# Mutational analysis of a nanobody against nucleoid-associated protein DN745_01945

The target was the nucleoid-associated protein DN745_01945 from *Bradymonas sediminis*.

Target sequence: MKGGFNNIVRQAQQMQSKIGKVQEEMADKKIEASTGGGVVTAVVTGDQKLVEIKISPDVVDPNDVEVLEEMILGAVNQAMKLAGDMMNEEVEKITGGMSIPGLF

Starting nanobody, numbered sequentially along the chain: EVQLVESGGGLVRAGGSLRLSCAASLRTFFFLKRGDGWFRQDPGKEREFVAAISWEGGSTSYPDSVKGRFTISKDNARNAVYLQMNNLKPEDTAVYYCAVILVFPRVKVPLFYWGQGTQVTVSS

Predicted structure:
């Protein structure tokens, strides 16, 4: 007799190839976000690999790197969030929900 | 890519103990939630759920057949998952598979990645 986890495993395997193709397509997309009105821009792939950081020379001050660090973190975190949201939206187009007892 | 390597299987007498280990290699995915688990399989049968643990919260789940005897644990720094199996019975004989379970949180669809399996044999 099949348990609830066994049924979830079978269903997930049927969909895993389709989701894998979405992840591959998203890896080719670029998403960017900026802080400081555009003086720091981070660019990530749709599957959340950081590929570029653009920094205006106007914010580079060797005597105060903390502001630059905060701007970089902000731009990267926002770009990562946008990419993650887009990935979830694309996967939603493929799927019906399933639950894993006791995990999430 | 996800790679999983199990170890710790072997032959043990009924009433004995074994500790299985699973070393995982995968990158972090911020858009996914992670869990890890152990499944087992007899020849000609489907894989049977044995234990699962959530990666963030450490919440665990077990079927009644092993509850109180088996304990799943994790080491986030080593990217490893363990199964402590106590009071083993002949019916626990199976190939045990480590699994990484990645879940898209909004749609709750799991992706399963499996190890090669490790044999556990419990003699009467």
């Amino acid at each position: 007799m099949k348990g609830g986890f066994n049924n979830i495993v079978r269903q997930a395997q049927q969909m895993q190839s389709k989701i894998g193709k979405v992840q591959e397509e998203m890896a080719d997309k670029k998403i960017e976000a900026s802080t400081g009105g555009g003086v720091v821009t981070a660019v990530v792939t749709g599957d959340q690999k950081l590929v570029e950081i653009k920094i205006s020379p106007d914010v580079v001050d060797p005597n105060d790197v903390e502001v630059l660090e905060e701007m970089i973190l902000g731009a990267v975190n926002q770009a990562m969030k946008l990419a993650g949201d887009m990935m979830n939206e694309e996967v939603e187009k493929i799927t019906g929900g399933m639950s894993i007892p006791g995990l999430f | 890519e996800v790679q999983l390597v199990e170890s710790g299987g072997g032959l043990v007498r009924a009433g004995g103990s074994l500790r299985l280990s699973c070393a995982a290699s995968l990158r972090t995915f911020f858009f996914l939630k992670r869990g890890d688990g152990w499944f087992r399989q007899d020849p000609g049968k489907e894989r049977e759920f044995v234990a699962a643990i959530s990666w963030e919260g450490g919440s665990t789940s077990y079927p009644d057949s092993v509850k109180g005897r088996f304990t799943i644990s994790k080491d986030n720094a080593r990217n490893a998952v363990y199964l402590q199996m106590n009071n083993l019975k002949p019916e626990d004989t199976a190939v045990y598979y480590c699994a990484v379970i990645l879940v898209f949180p909004r749609v709750k669809v799991p992706l399963f990645y499996w190890g090669q399996g490790t044999q556990v044999t419990v003699s009467s």

All structures and binding outcomes described here were predicted computationally, and none was measured.

## The binder's loops

As a result of S54N, in CDR2, predicted affinity was essentially neither gained nor lost relative to the starting design, which served as the reference, the best design so far. Neither molecule could be placed reliably on the target, so no contact could be assigned to the serine hydroxyl or the longer asparagine amide. The mutation was not retained.

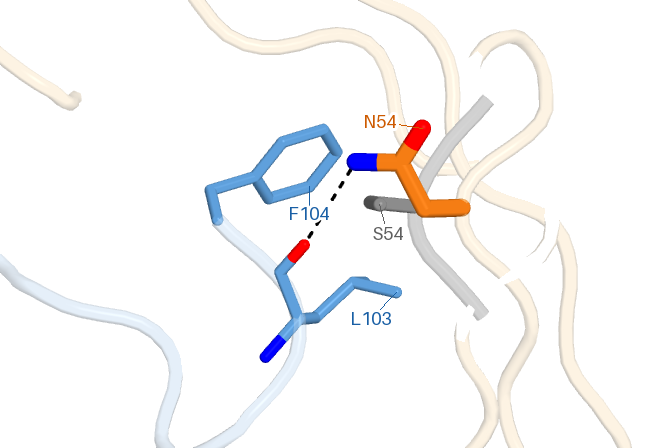
Binder mutation S54N is shown with the old side chain in gray, the new one in orange and target L103 and F104 in blue. The close-ups each come from a single predicted structure, whose polar contacts are dashed; the description keeps to bonds found in a majority of the models.

Carrying R106N/F112W, the binder was predicted to interact more weakly than the reference. The pair removed a positive charge from CDR3 and enlarged one of its aromatic rings. The binding mode was uncertain before and after, and the loss could not be traced to either mutation.

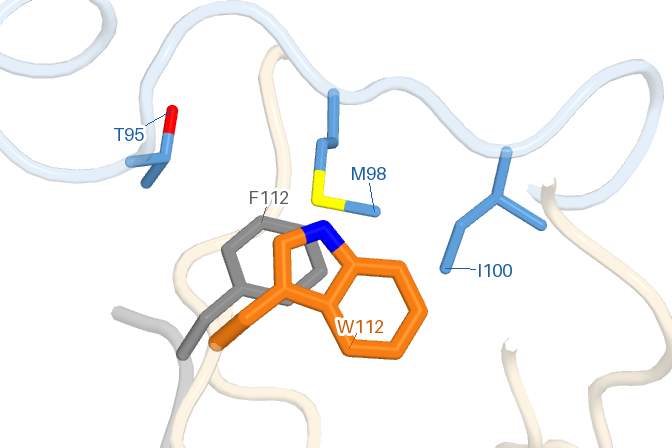
F112W is shown near target T95, M98 and I100, with the old binder superposed on the new pose.

Versus the reference, the R34I/F104L candidate was predicted to be the weaker binder. A branched hydrocarbon replaced a charged side chain in CDR1, and CDR3 exchanged an aromatic ring for a smaller aliphatic group. Without a dependable model of either complex, contacts could not explain the result.

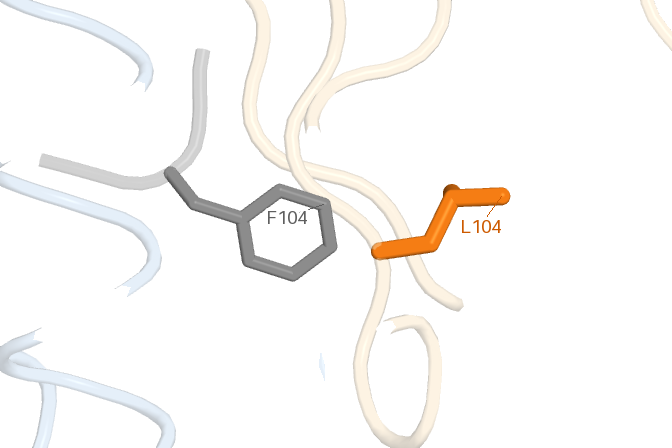
Binder mutation F104L is shown with the old binder superposed on the new pose and no target residue close enough to draw.

When S61W was introduced into CDR2, predicted binding held about level. Despite its much larger nonpolar surface, the tryptophan left the binder's placement unresolved, and the starting design remained the reference.

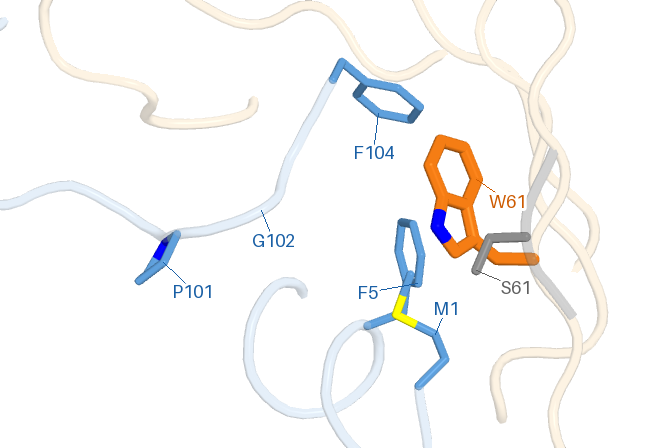
S61W is shown with target M1, F5, P101, G102 and F104.

As a result of S54L, predicted affinity was lost. Leucine resembles the tolerated asparagine in size but has no hydrogen-bonding group on its side chain. This suggested that polarity mattered at this CDR2 position, although there were no reliable contacts to support the inference.

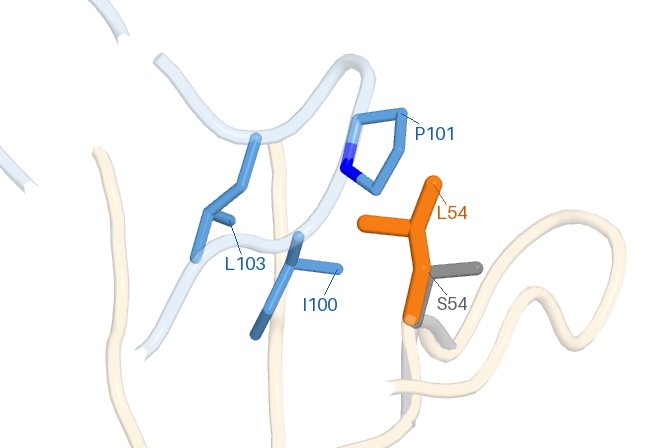
S54L is shown near target I100, P101 and L103, with the old binder superposed on the new pose.

With V103A in CDR3, the binder formed a weaker modelled interaction than the reference. Trimming valine to a methyl group may have removed useful hydrophobic surface or loosened the loop, but the models were too uncertain to distinguish these possibilities.

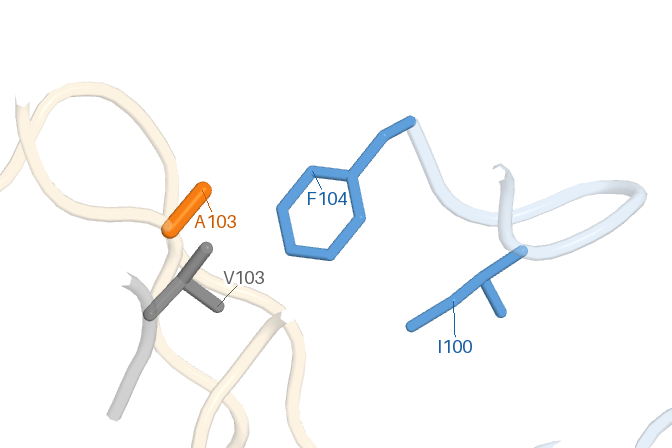
V103A is shown beside target I100 and F104.

Compared with the reference, the F104H candidate was expected to bind less well. It put a smaller, more polar ring into CDR3, and its orientation on the target remained undetermined. The result was consistent with a preference for phenylalanine at binder position 104, as was that of R34I/F104L, though only the histidine was tested alone.

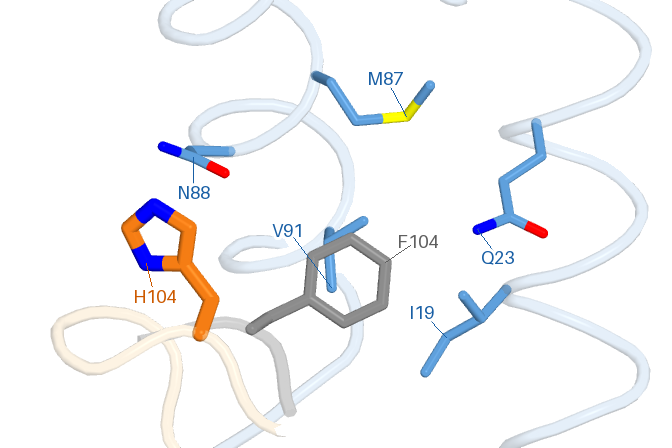
Binder mutation F104H is shown among target I19, Q23, M87, N88 and V91.

For L111F, also in CDR3, the computed consequence was poorer binding. The side chain stayed hydrophobic but became larger and flatter, so shape may have been responsible. No trustworthy pose was available to confirm this, and the reference was unchanged.

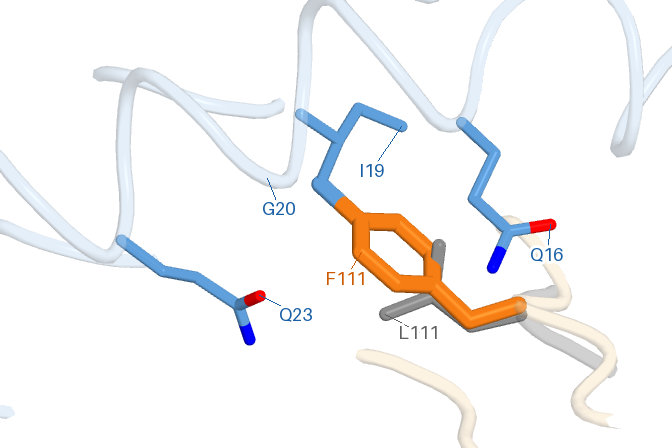
L111F is shown with target Q16, I19, G20 and Q23.

## CDR3 and the target segment around M98

As a result of V107T/K108G, predicted affinity was gained, and the candidate became the reference. Whereas the starting design had no credible placement, this CDR3 took up a defined position. Binder T107 lay against target E92 and G97 and shared a main-chain hydrogen bond with target M98, while binder G108 only grazed target M98, S99 and I100.

Threonine kept the branched shape of valine but supplied a hydroxyl, plausibly a better neighbour for a glutamate. Glycine removed a long, charged side chain and may have let the loop bend enough for the backbones to pair. The contributions of the two mutations were not separated.

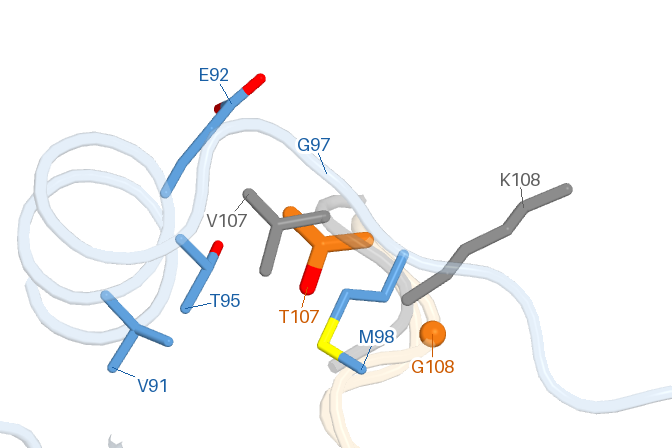
V107T/K108G is shown with target V91, E92, T95, G97 and M98.

## CDR1 and the target surface around Q48

Carrying F30T/F31Y, the binder formed a stronger predicted interaction than the reference, and both mutations were carried forward. Binder F30 had scarcely reached target Q48, whereas T30 hydrogen-bonded to it through both backbone and side chain. Binder F31 had rested on target D47, Q48 and M87, with its backbone bonded to Q48. Its replacement, Y31, lay against target Q48, G84 and M87, hydrogen-bonded to Q23 and bonded through its backbone to N88. Hydroxyl groups appeared to suit this amide-rich surface, although neither mutation could be credited alone.

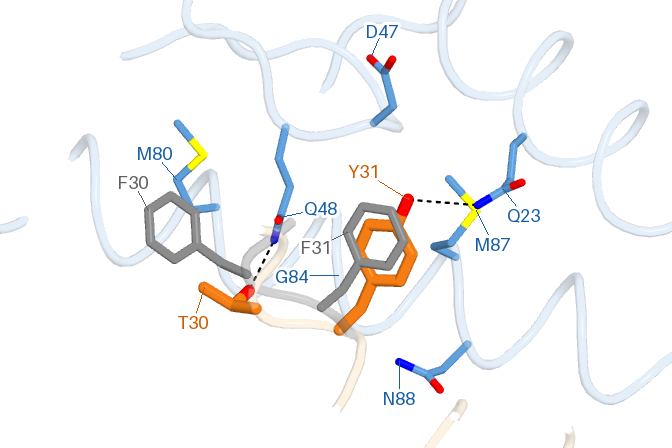
F30T/F31Y is shown with target Q23, D47, Q48, M80, G84, M87 and N88.

Versus this reference, the F29Y/Y31R candidate was predicted to be a far weaker binder and was discarded. Binder F29 had leaned on target D47, and Y31 had spanned the surface from target Q48 to M87, but after mutation the complex no longer had a dependable arrangement. A flexible, charged arginine may have been a poor substitute for a ring lying against target G84 and M87. The hydroxyl added at binder position 29 could also have contributed.

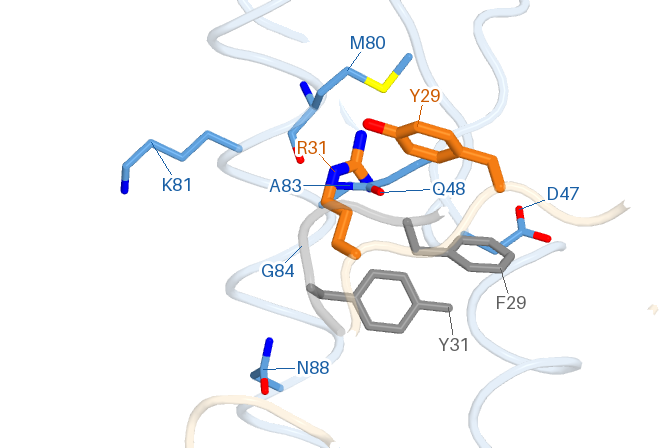
F29Y/Y31R is superposed on the earlier pose, near target residues including D47, Q48, G84 and N88.

## CDR2, CDR1 and the target's C-terminus

When S54N was tested in this background, predicted binding improved, and the candidate became the reference. Binder S54 had contacted target F104. N54 preserved that contact and added a hydrogen bond to the backbone of target L103, presumably through the greater reach of its amide. The same mutation had been neutral in the starting design, which suggested that it helped only once other contacts held CDR2 beside the target's tail.

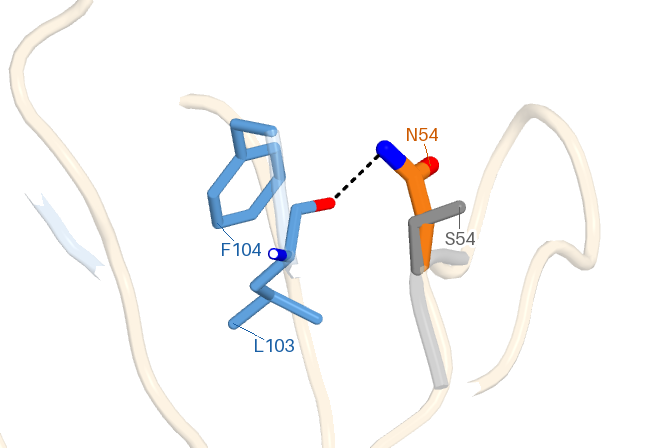
S54N is shown beside target L103 and F104.

As a result of Y31F/N54S, predicted affinity fell, and neither reversion was kept. In the reference, binder Y31 now lay against target D47, Q48, G84 and M87 without its earlier hydrogen bonds, and F31 retained all but the D47 contact. Binder S54 still met target F104 but lacked the bond to L103, and elsewhere binder W114 parted from target V9. The decline agreed with the benefit of N54 in the preceding candidate, leaving the value of the tyrosine hydroxyl unresolved.

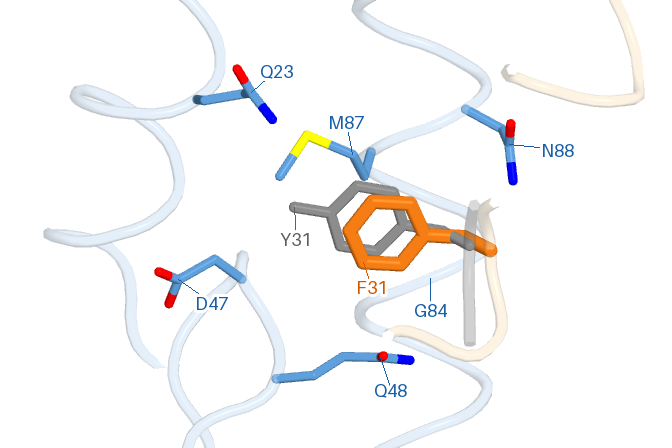
Y31F is shown with target Q23, D47, Q48, G84, M87 and N88.

Bearing R34Y in CDR1, the binder formed a much weaker modelled interaction than the reference. Arginine and tyrosine both made only marginal contact with target F104, so local contacts did not explain the size of the loss. Farther away, binder Y31 separated from target D47, and binder framework residue F39 from target F5. The arginine may therefore have supported the loop's conformation or the binder's overall seating, and it was retained.

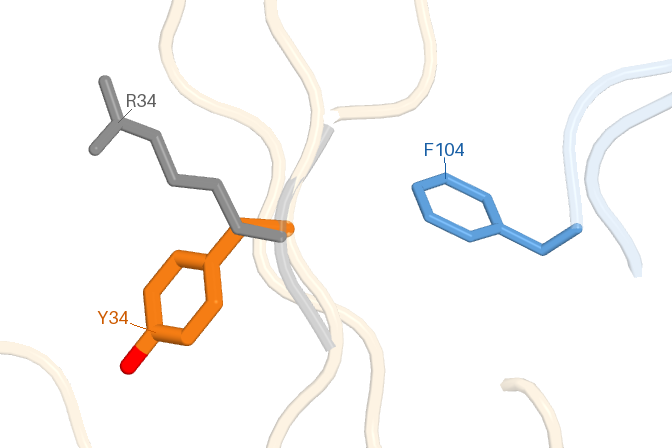
R34Y is shown beside target F104.

## CDR3 and the target helix around N88

Against the reference, the P105E candidate was predicted to be the stronger binder, and it became the reference in turn. Glutamate, like proline before it, only brushed target N88. The changes lay elsewhere: the backbone of binder R106 gained a hydrogen bond to target N88, binder V109 settled against target G97, and binder T30 against target Q48, while binder Y31 lost contact with target D47. Releasing the backbone constraint of proline may have let neighbouring residues fit better, since the new carboxylate formed no salt bridge with the target.

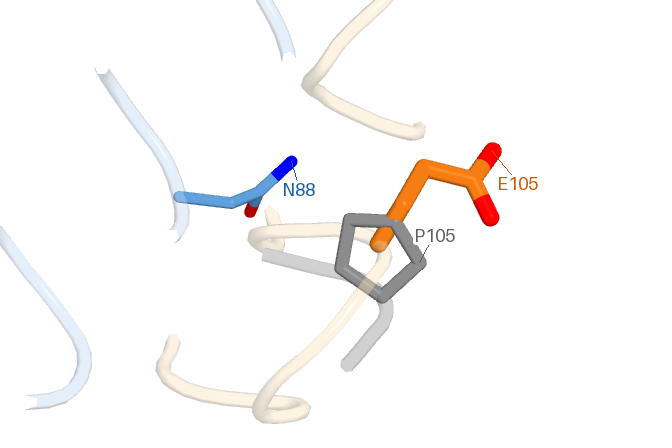
P105E is shown beside target N88.

With I101L/R106E, predicted binding worsened sharply, and the pair was rejected. Binder I101 had made only glancing contacts with target F5, I100, L103 and F104, whereas binder R106 had engaged target N88 and formed a salt bridge with target E92. The candidate could not be positioned with any certainty. Placing a negative charge opposite E92 was a plausible cause, and the earlier candidate lacking R106 had also fared worse. Neither tested that position alone, however, and the altered branching at binder position 101 may have mattered too.

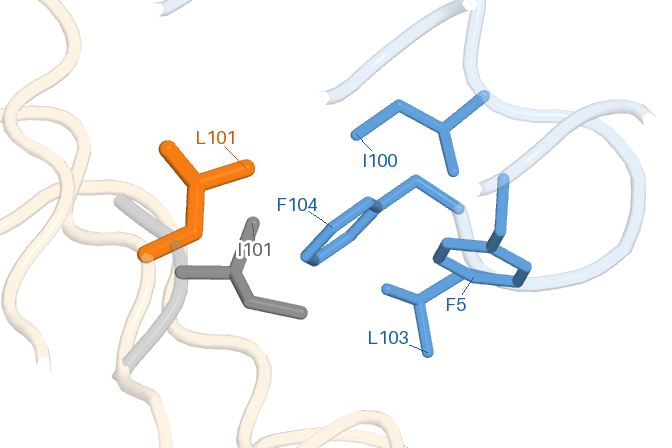
I101L is superposed on the earlier pose, near target F5, I100, L103 and F104.

## CDR1 between target Q48 and F104

As a result of T30I/G35H, a large amount of predicted affinity was lost, and the reference stood. Binder I30 kept the packing and backbone hydrogen bond that T30 had made with target Q48, but could not reproduce the side-chain bond. Binder H35 pressed against target F104, which G35 had hardly touched.

Elsewhere, binder F49 and P110 gained contacts with target F104 and L103, respectively, and binder T107 switched its main-chain partner from target M98 to I100. The hydrogen bonds from binder N54 to target L103 and from binder R106 to target N88 disappeared. This pattern suggested that the target's tail had shifted and that added packing did not repay the lost polar contacts, though neither mutation could be singled out.

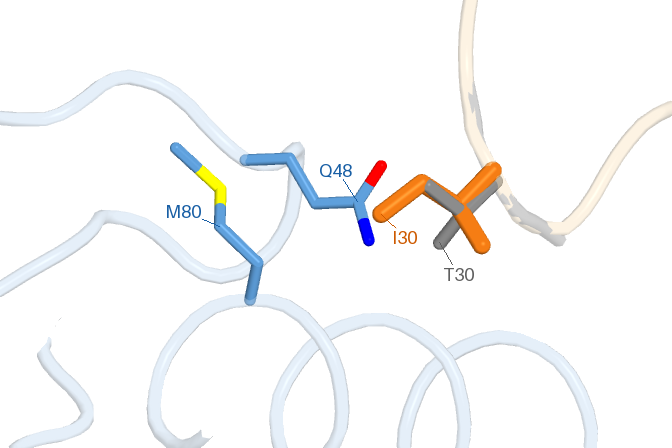
T30I is shown with target Q48 and M80.

## The interface as a whole

The best design overall carried F30T/F31Y/S54N/P105E/V107T/K108G. It was predicted to bind far better than the starting nanobody, and its interface was modelled with moderate confidence.

Final sequence: EVQLVESGGGLVRAGGSLRLSCAASLRTFTYLKRGDGWFRQDPGKEREFVAAINWEGGSTSYPDSVKGRFTISKDNARNAVYLQMNNLKPEDTAVYYCAVILVFERTGVPLFYWGQGTQVTVSS

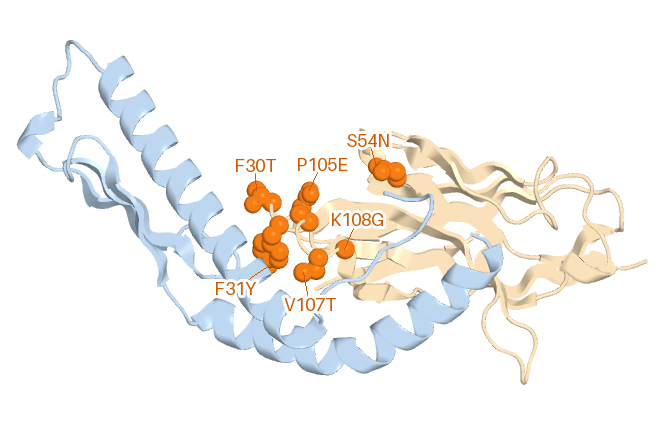
The final complex is shown with the target in pale blue, the binder in pale orange and the side chains that differ from the start as orange spheres.

The predictions favored a binder whose CDR3 covered the target's helices and tail with hydrophobic side chains. Binder V103 met target F104, binder F104 met target I19 and V91, and binder L111 met target Q16 and I19. Binder V109, P110 and F112 extended this surface across target V9, A12, T95, M98 and I100. Within the same loop, the preferred combination was glutamate in place of proline at 105, a positive side chain at 106 opposite target E92, and threonine followed by glycine at 107 and 108, where the backbone paired with target M98.

Outside CDR3, the models favored a small hydrogen-bonding residue at binder position 30 facing target Q48, an aromatic ring at 31 over target G84 and M87, and, once the pose was established, asparagine at 54 reaching the backbone of target L103. Salt bridges from binder R27 and E46 to target D47 and R10, respectively, and contacts of binder F39 and F49 with target F5 also featured, but were never probed by mutation.

The predictions argued against the single mutations R34Y, S54L, V103A, F104H and L111F, although all but the first were judged without a reliable pose. They also disfavored R106N/F112W, R34I/F104L and Y31F/N54S and, more strongly, F29Y/Y31R, I101L/R106E and T30I/G35H. Overall, they favored preserving the existing hydrophobic side chains and surrounding them with well-placed polar groups over adding nonpolar bulk.